# Substitutions in a minibinder designed against a minor tail protein

The target was a minor tail protein, or possibly one domain of it: MSASLYPPPKATPTVTTTGLTAATDFTVVSFYGSKINGVCMVHCYVTYTPSPSTDTLPPTANNANIADTLMCTLPEDYWPPNVVNFTWGDGTVDGEGYINTTGGVRLRTISTDQVMPTGRNIRVTSTFIQ

The starting design was an 83-residue minibinder: GKKKKLTFKTFGQAMEKFQDKNPEFFDPDDFPNRKDVKKIFKEFEKMKKAGKKSKKSLKKIAKLLKSKERADKLLEFLEKEFN

Backbone model:
């Protein structure tokens, strides 16, 4: 004879859409953070808006190199436990970056011999376990 | 803005600001993990509450940052940020 067995209640993700802070030369379009069972996903949607608007990232094409460039900072609830890598894209070029354990989201590489001009919309998605 | 209140959130923001101003001090592989960031925060919090530097706390921070130079520069920055 088995005891009454109930599956545990289905976990409901926590969702956060506020608290993303743009760095210099960037403007937040939107943020989507969700957590379920210790798994975090963040989606940062950010526009490159330098001053002057004729600046590019990097300033001059140099293979795939960008000086590590802060794009935005995650709200504290979404800081990863370890530095995590991500890929990003704007529909034309793409690259890699990383997220510090204090939430800074930095771009690090770009498509070989390309630059990002003003107005490009950058998407970063990263998933990590807290 | 006002920066007198020390919390883990404002400490983390200060860590990011410190990295921006001192990019040569941190490679992603050398940035402390969250547990170690929390330990550094607690050591700084102890010194701030005591109103004085502690050689023990400085040694702990230097070990966590894998560099005495990083610890010294970070502490100098944090004192300006939170005092």
């Amino acid at each position: 004879m088995s005891a009454s067995l109930y599956p545990p209640p289905k976990a409901t993700p926590t969702v956060t859409t506020t608290g993303l802070t743009a760095a210099t030369d960037f403007t937040v379009v939107s943020f989507y953070g969700s957590k379920i069972n210790g798994v975090c996903m963040v989606h940062c949607y950010v526009t490159y808006t330098p001053s002057p608007s004729t600046d590019t990232l990097p300033p001059t094409a140099n293979n795939a190199n960008i000086a590590d460039t802060l794009m935005c900072t995650l709200p504290e609830d979404y800081w990863p436990p370890n530095v995590v890598n991500f890929t990003w894209g704007d529909g034309t070029v793409d690259g890699e970056g990383y997220i510090n354990t204090t939430g800074g989201v930095r771009l690090r590489t770009i498509s070989t011999d390309q630059v990002m001009p003003t107005g490009r919309n950058i998407r970063v998605t990263s998933t990590f376990i807290q | 803005g006002k920066k007198k209140k020390l919390t883990f959130k404002t400490f983390g923001q200060a860590m990011e600001k410190f990295q921006d101003k001192n990019p040569e001090f941190f490679d992603p592989d050398d940035f402390p993990n969250r547990k170690d960031v929390k330990k550094i925060f607690k050591e700084f919090e102890k010194m701030k509450k005591a109103g004085k530097k502690s050689k023990k706390s400085l040694k702990k921070i230097a070990k966590l940052l894998k560099s005495k130079e990083r610890a010294d520069k970070l502490l100098e920055f944090l004192e300006k940020e939170f005092n």

Every structure and binding effect described here is a computational prediction, not a measurement.

1. Relative to the starting design, the first reference, K9N, G12T, F31L and P32Q together seemed to strongly disfavor complex formation in the prediction. No reliable pose emerged. In the reference, the binder's Lys9 and Gly12, on its first helix, had only grazed the target. In the following loop, Phe31 had rested on target Asn100, and the Pro32 backbone had hydrogen-bonded to target Thr101. Disturbing that loop may have been costly, but no substitution could be singled out.

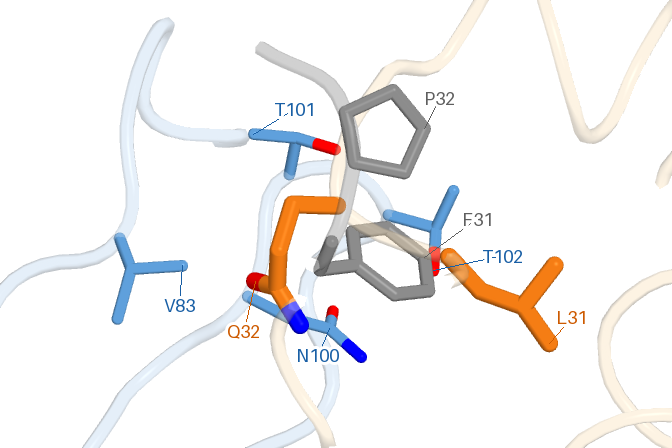
F31L and P32Q near target Asn100, Thr101 and Thr102, with old side chains in gray, new ones in orange and target residues in blue. Only one of the repeated predictions is pictured each time, with dashes for its possible hydrogen bonds; only those that persist from model to model count as bonds in the text.

2. With K9I, E16N, P32Y and N33L, predicted binding went down sharply, again without a dependable pose. The binder's Glu16, on the first helix, had hydrogen-bonded to target Asn100, Thr102 and the Gly104 backbone, and formed a salt bridge with Arg106. Asparagine, shorter and uncharged, probably could not sustain this network, although the loss of the binder's rigid Pro32 may also have mattered.

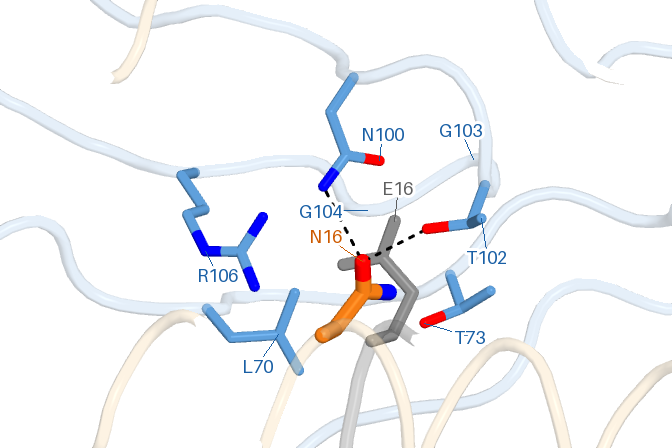
E16N among target Asn100, Thr102, Gly104 and Arg106.

3. Swapped into the reference, K9E, P28Y, N33S and E45K boosted predicted binding, and this variant became the reference. The binder's Tyr28, in the loop, kept proline's contacts with target Tyr98 and Arg108, and its larger ring also reached Val83. Binder Glu9 packed against target Glu76 and hydrogen-bonded to its backbone, despite their like charges. Binder Ser33 stayed peripheral, and Lys45 made no lasting contact. The added contacts plausibly helped, but their shares were not separable.

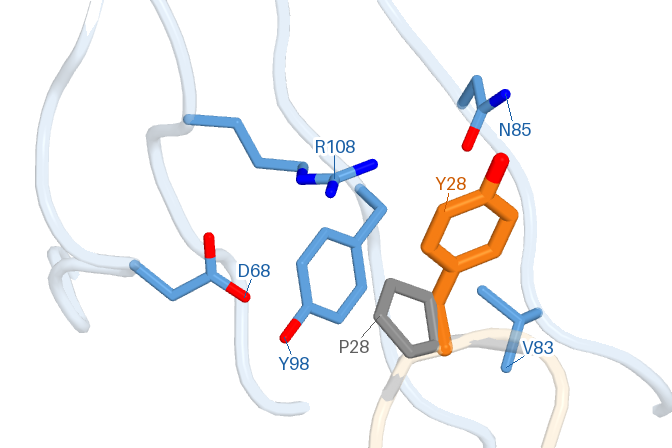
P28Y beside target Val83, Tyr98 and Arg108.

4. Against the reference, E9A, G12A, E16V and D20I likely lost heavily on predicted binding, and no trustworthy pose was found. Nonpolar side chains replaced the binder's acidic residues along the first helix. Valine at 16 was a likely culprit, since it could offer target Asn100, Thr102 and Arg106 neither side-chain hydrogen bonds nor charge.

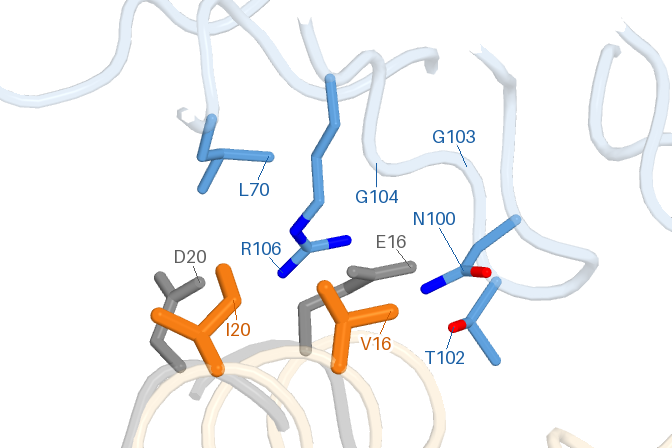
E16V and D20I, laid onto the earlier design's pose, near target Leu70, Asn100, Thr102 and Arg106.

5. Relative to the reference, F8L, Y28E, S33T and E76D seemed to leave predicted complex formation about unchanged, so none was carried forward. The binder's Leu8, on the first helix, lay against target Glu76 and Trp79 as phenylalanine had. Binder Glu28 still touched target Val83 and Tyr98, and formed a salt bridge with Arg108, perhaps compensating for the missing ring. Binder Thr33 remained marginal, and the binder's own residue 76 made no steady contact.

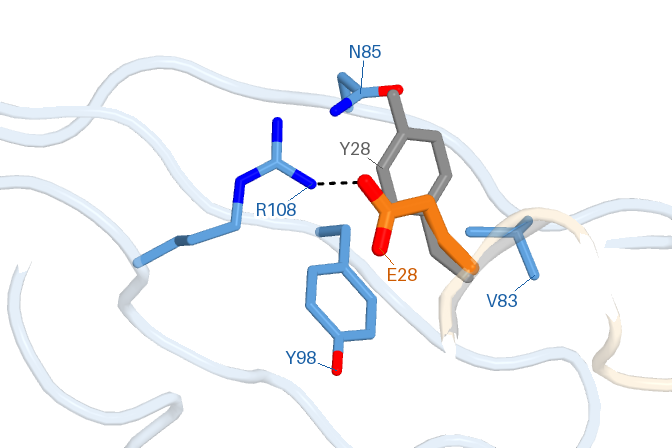
Y28E beside target Val83, Tyr98 and Arg108.

6. With F8H, F31L and S33D, modelled binding fell steeply. The binder's His8 kept the old packing and added a hydrogen bond to target Glu76, while Asp33 hardly met the target. The clearest change was at binder position 31, where phenylalanine had covered target Asn100, Thr101 and Thr102 but leucine lay on Val83 and Tyr98. This suggested that a flat ring suited that target loop better than a branched side chain.

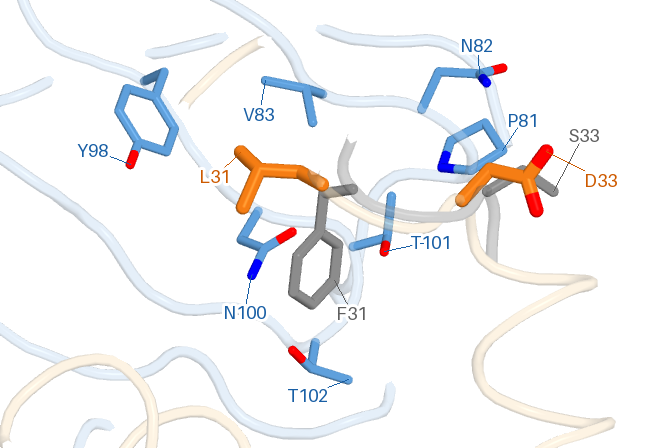
F31L and S33D near target Pro81, Val83, Tyr98, Asn100 and Thr102.

7. Introduced into the reference, E9K, Y28E and F31Y did not appreciably alter predicted binding and were not kept. The binder's Tyr31 stayed on target Asn100 and Thr102 and hydrogen-bonded to the latter, consistent with a preference for a ring. Binder Glu28 again paired with target Arg108 but no longer packed on Val83. Binder Lys9 gave up the hydrogen bond to the backbone of target Glu76, so that bond appeared dispensable here.

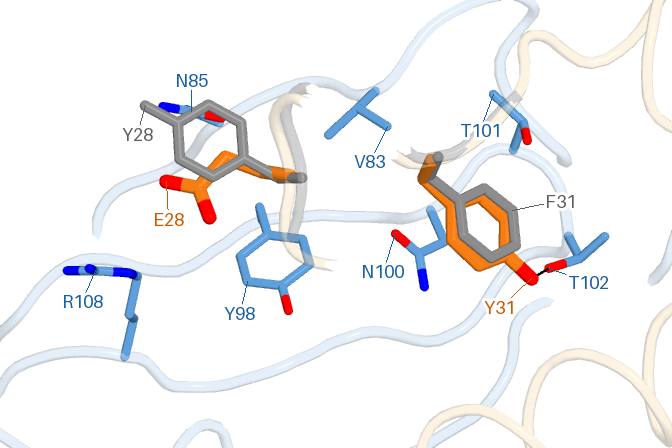
Y28E and F31Y near target Tyr98, Asn100, Thr102 and Arg108.

8. Against the reference, M15Y, Q19W and P32H were expected to lose badly on binding, and they yielded no credible pose. The binder's Gln19, on the first helix, had hydrogen-bonded to target Tyr98 and Asn100, a role that bulky tryptophan probably could not fill. A tyrosine replacing binder Met15, next to target Thr102, and the removal of binder Pro32 were other possible causes.

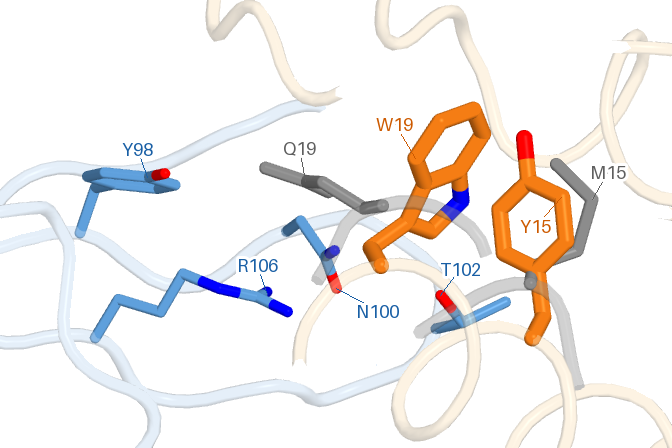
Q19W and M15Y near target Tyr98, Asn100, Thr102 and Arg106.

9. Relative to the reference, F8M, E9D, M15N and Q19R seemed to strongly disfavor the modelled complex. The binder's Met8 and Asp9 preserved the contacts around target Glu76 and Trp79, and Asn15 settled against target Thr102. Binder Arg19, however, lost glutamine's hydrogen bonds and only brushed the surface, perhaps repelled by target Arg106. Binder Glu16 also stopped packing on target Asn100. A new hydrogen bond from binder Gln13 to target Thr21 evidently did not compensate.

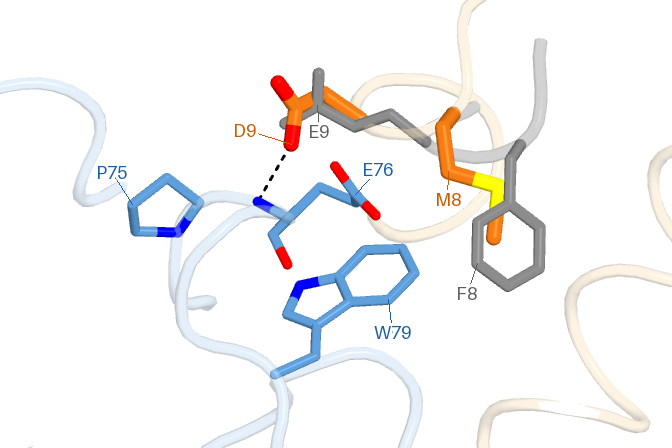
E9D and F8M beside target Pro75, Glu76 and Trp79.

10. With E9Y, Q19Y and F31S, predicted binding went down. The binder's Tyr9 lay against target Glu76 and Trp79. Binder Tyr19 touched target Asn100 without glutamine's hydrogen bonds, while Ser31 hydrogen-bonded to Asn100 but lacked the ring's packing. The unchanged binder Glu16 lost its hold on that asparagine too, suggesting that positions 16, 19 and 31 worked together around it.

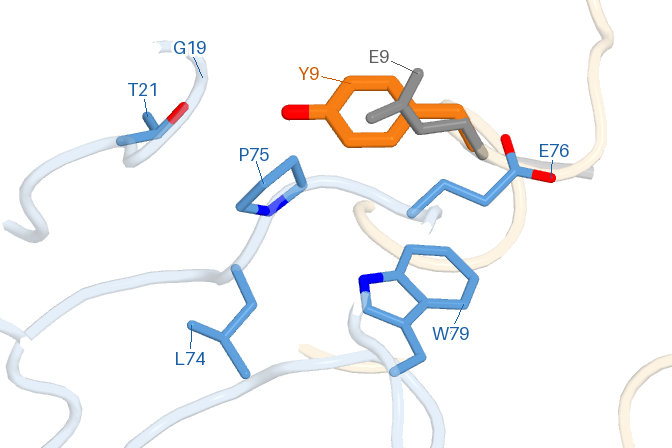
E9Y near target Thr21, Glu76 and Trp79.

11. Swapped into the reference, F8L, E16Q, Y28N and R34E severely impaired computed binding. The binder's Gln16 still hydrogen-bonded to target Asn100, Thr102 and Arg106, but the salt bridge was gone, hinting that charge mattered as well as shape. Binder Asn28 retained only target Tyr98. On the binder's second helix, Glu34 kept arginine's contacts with target Pro81 but lost Trp79. Leu8 packed as before, so the other substitutions were likelier causes.

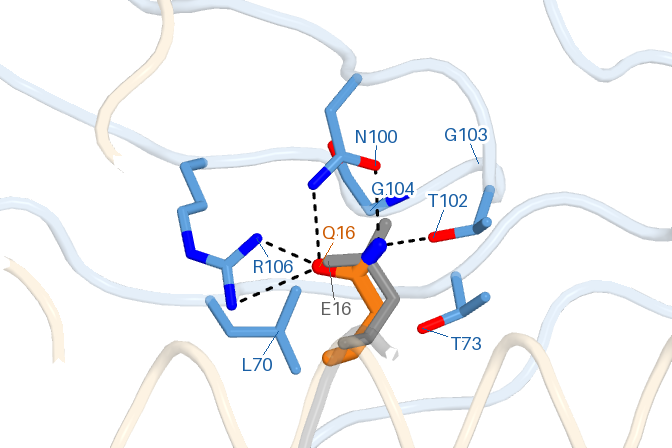
E16Q among target Asn100, Thr102, Gly104 and Arg106.

12. Against the reference, G12K, Q19M and V37I likely lost by a wide margin on predicted binding, leaving no convincing pose. The binder's Gly12 had sat close to target Trp79 and Thr102, where lysine may not have fitted. Methionine could not reproduce the hydrogen bonds of binder Gln19, and enlarging Val37 on the second helix may have crowded target Thr102.

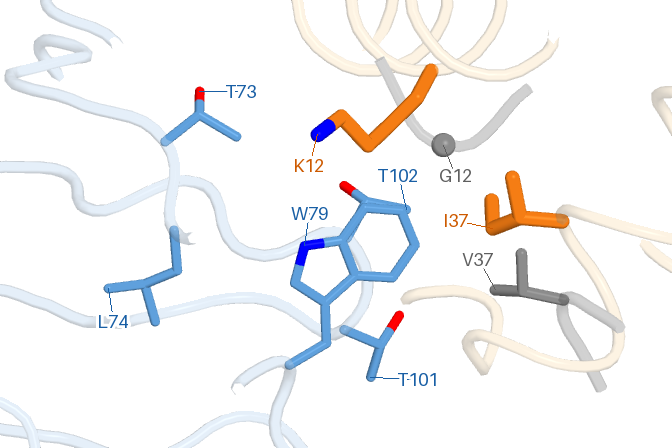
G12K and V37I near target Trp79, Thr101 and Thr102.

13. Relative to the reference, F8L, D20T and D30N seemed to favor complex formation in the prediction, and this variant became the reference. The binder's Thr20, on the first helix, hydrogen-bonded to target Arg106, which aspartate had only grazed in the previous reference. Binder Leu8 maintained the packing on target Glu76 and Trp79, and Asn30 made no persistent contact. The new hydrogen bond was a plausible, though unisolated, source of the gain.

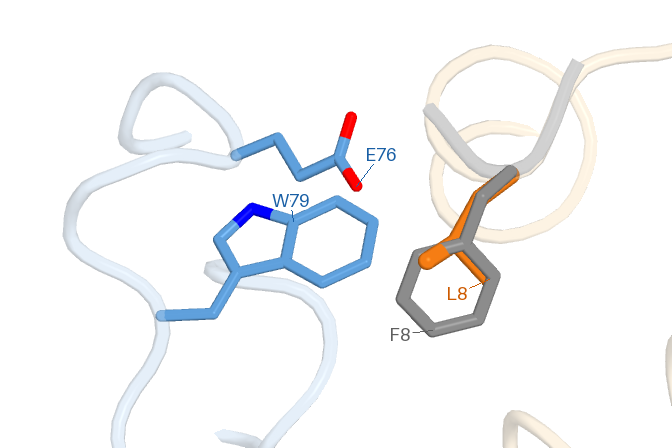
F8L against target Glu76 and Trp79.

14. With E16T, T20F and R34H, expected binding dropped sharply. The binder's Thr16 still hydrogen-bonded to target Asn100 and Thr102 but could not form the salt bridge with Arg106. Binder Phe20 traded its hydrogen bond to that arginine for packing on target Leu70. Binder His34 hydrogen-bonded to the target backbone at Thr101 instead of Trp79, and Leu8 slipped off Trp79. Weaker engagement of target Arg106 probably contributed.

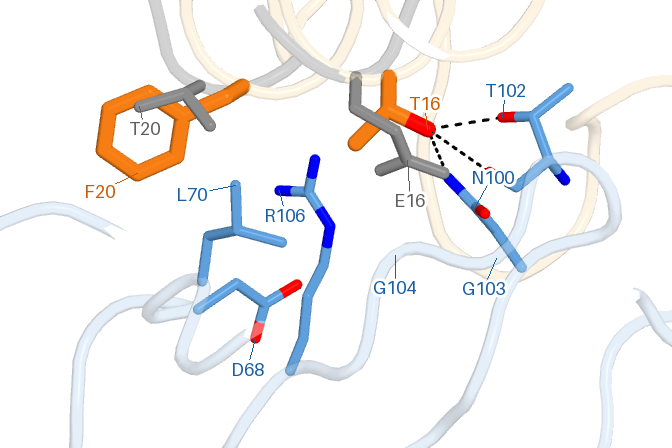
E16T and T20F near target Leu70, Asn100, Thr102 and Arg106.

15. Placed in the reference, L8F, E16K and Y28D greatly impaired predicted binding, and no pose could be trusted. Phenylalanine had already been tolerated at binder position 8, while aspartate removed the ring that lay on target Val83 and Tyr98. The strongest suspect was binder Lys16, which would put a positive charge where glutamate had paired with target Arg106.

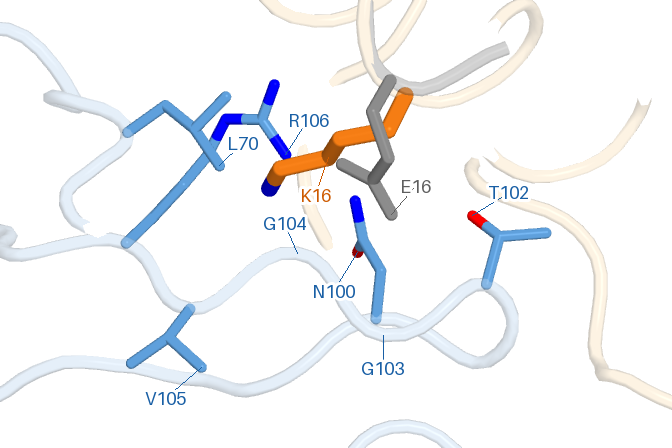
E16K, laid onto the earlier design's pose, near target Asn100, Thr102 and Arg106.

16. Against the reference, E9K, G12A, Q19L and S33T likely lost heavily on modelled binding. The binder's Leu19 still touched target Arg106 but could not hydrogen-bond to Tyr98 or Asn100, and binder Glu16 no longer packed on Asn100. Binder Ala12 pressed against target Trp79 and Thr102, possibly nudging the helix. Binder Lys9 lost contact and Thr33 stayed peripheral, but both had appeared in variants that tied, which pointed toward positions 12 and 19.

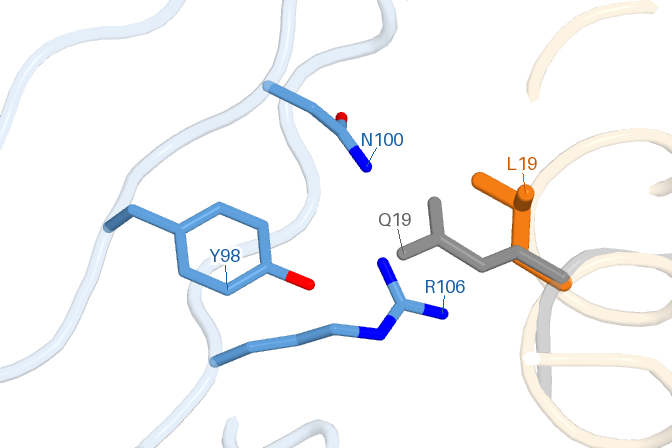
Q19L near target Tyr98, Asn100 and Arg106.

The best design overall was variant 13, which carried F8L, K9E, D20T, P28Y, D30N, N33S and E45K. It was predicted to bind better than the starting design, with a confidently modelled interface.

Its sequence was: GKKKKLTLETFGQAMEKFQTKNPEFFDYDNFPSRKDVKKIFKEFKKMKKAGKKSKKSLKKIAKLLKSKERADKLLEFLEKEFN

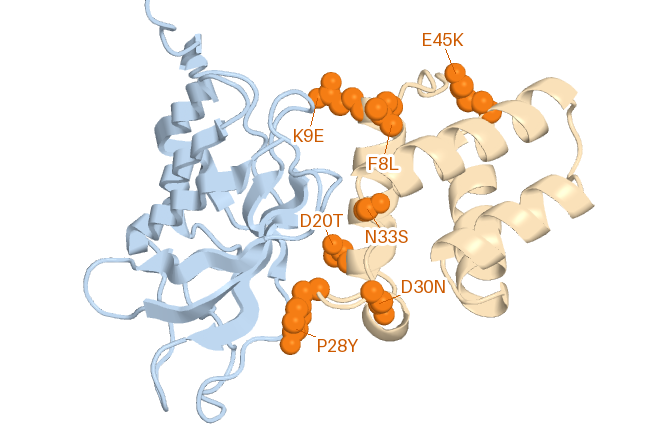
The final complex, with the target in pale blue, the binder in pale orange and the side chains that differ from the start as orange spheres.

The predictions favored a binder built around the target's Tyr98, Asn100, Thr102 and Arg106. They favored glutamate at binder position 16, for its charge and reach, and glutamine at 19, for its hydrogen bonds. A small polar threonine at 20 added to the hold on target Arg106. In the binder's loop, they favored an aromatic ring at 31 and proline at 32, while 28 accepted tyrosine or glutamate. Toward target Trp79 and Pro81, they favored leucine or phenylalanine at 8, glycine at 12 and arginine at 34, with Met15 and Val37 resting on target Thr102. Binder positions 9 and 33 appeared more forgiving.

The changes to avoid, on these predictions, were neutralizing or reversing the charge at 16, putting nonpolar, aromatic or positive side chains at 19, adding bulk at 12, and removing the ring at 31 or the proline at 32. Because every variant combined several substitutions, these preferences remained inferences, best supported at positions 16 and 19.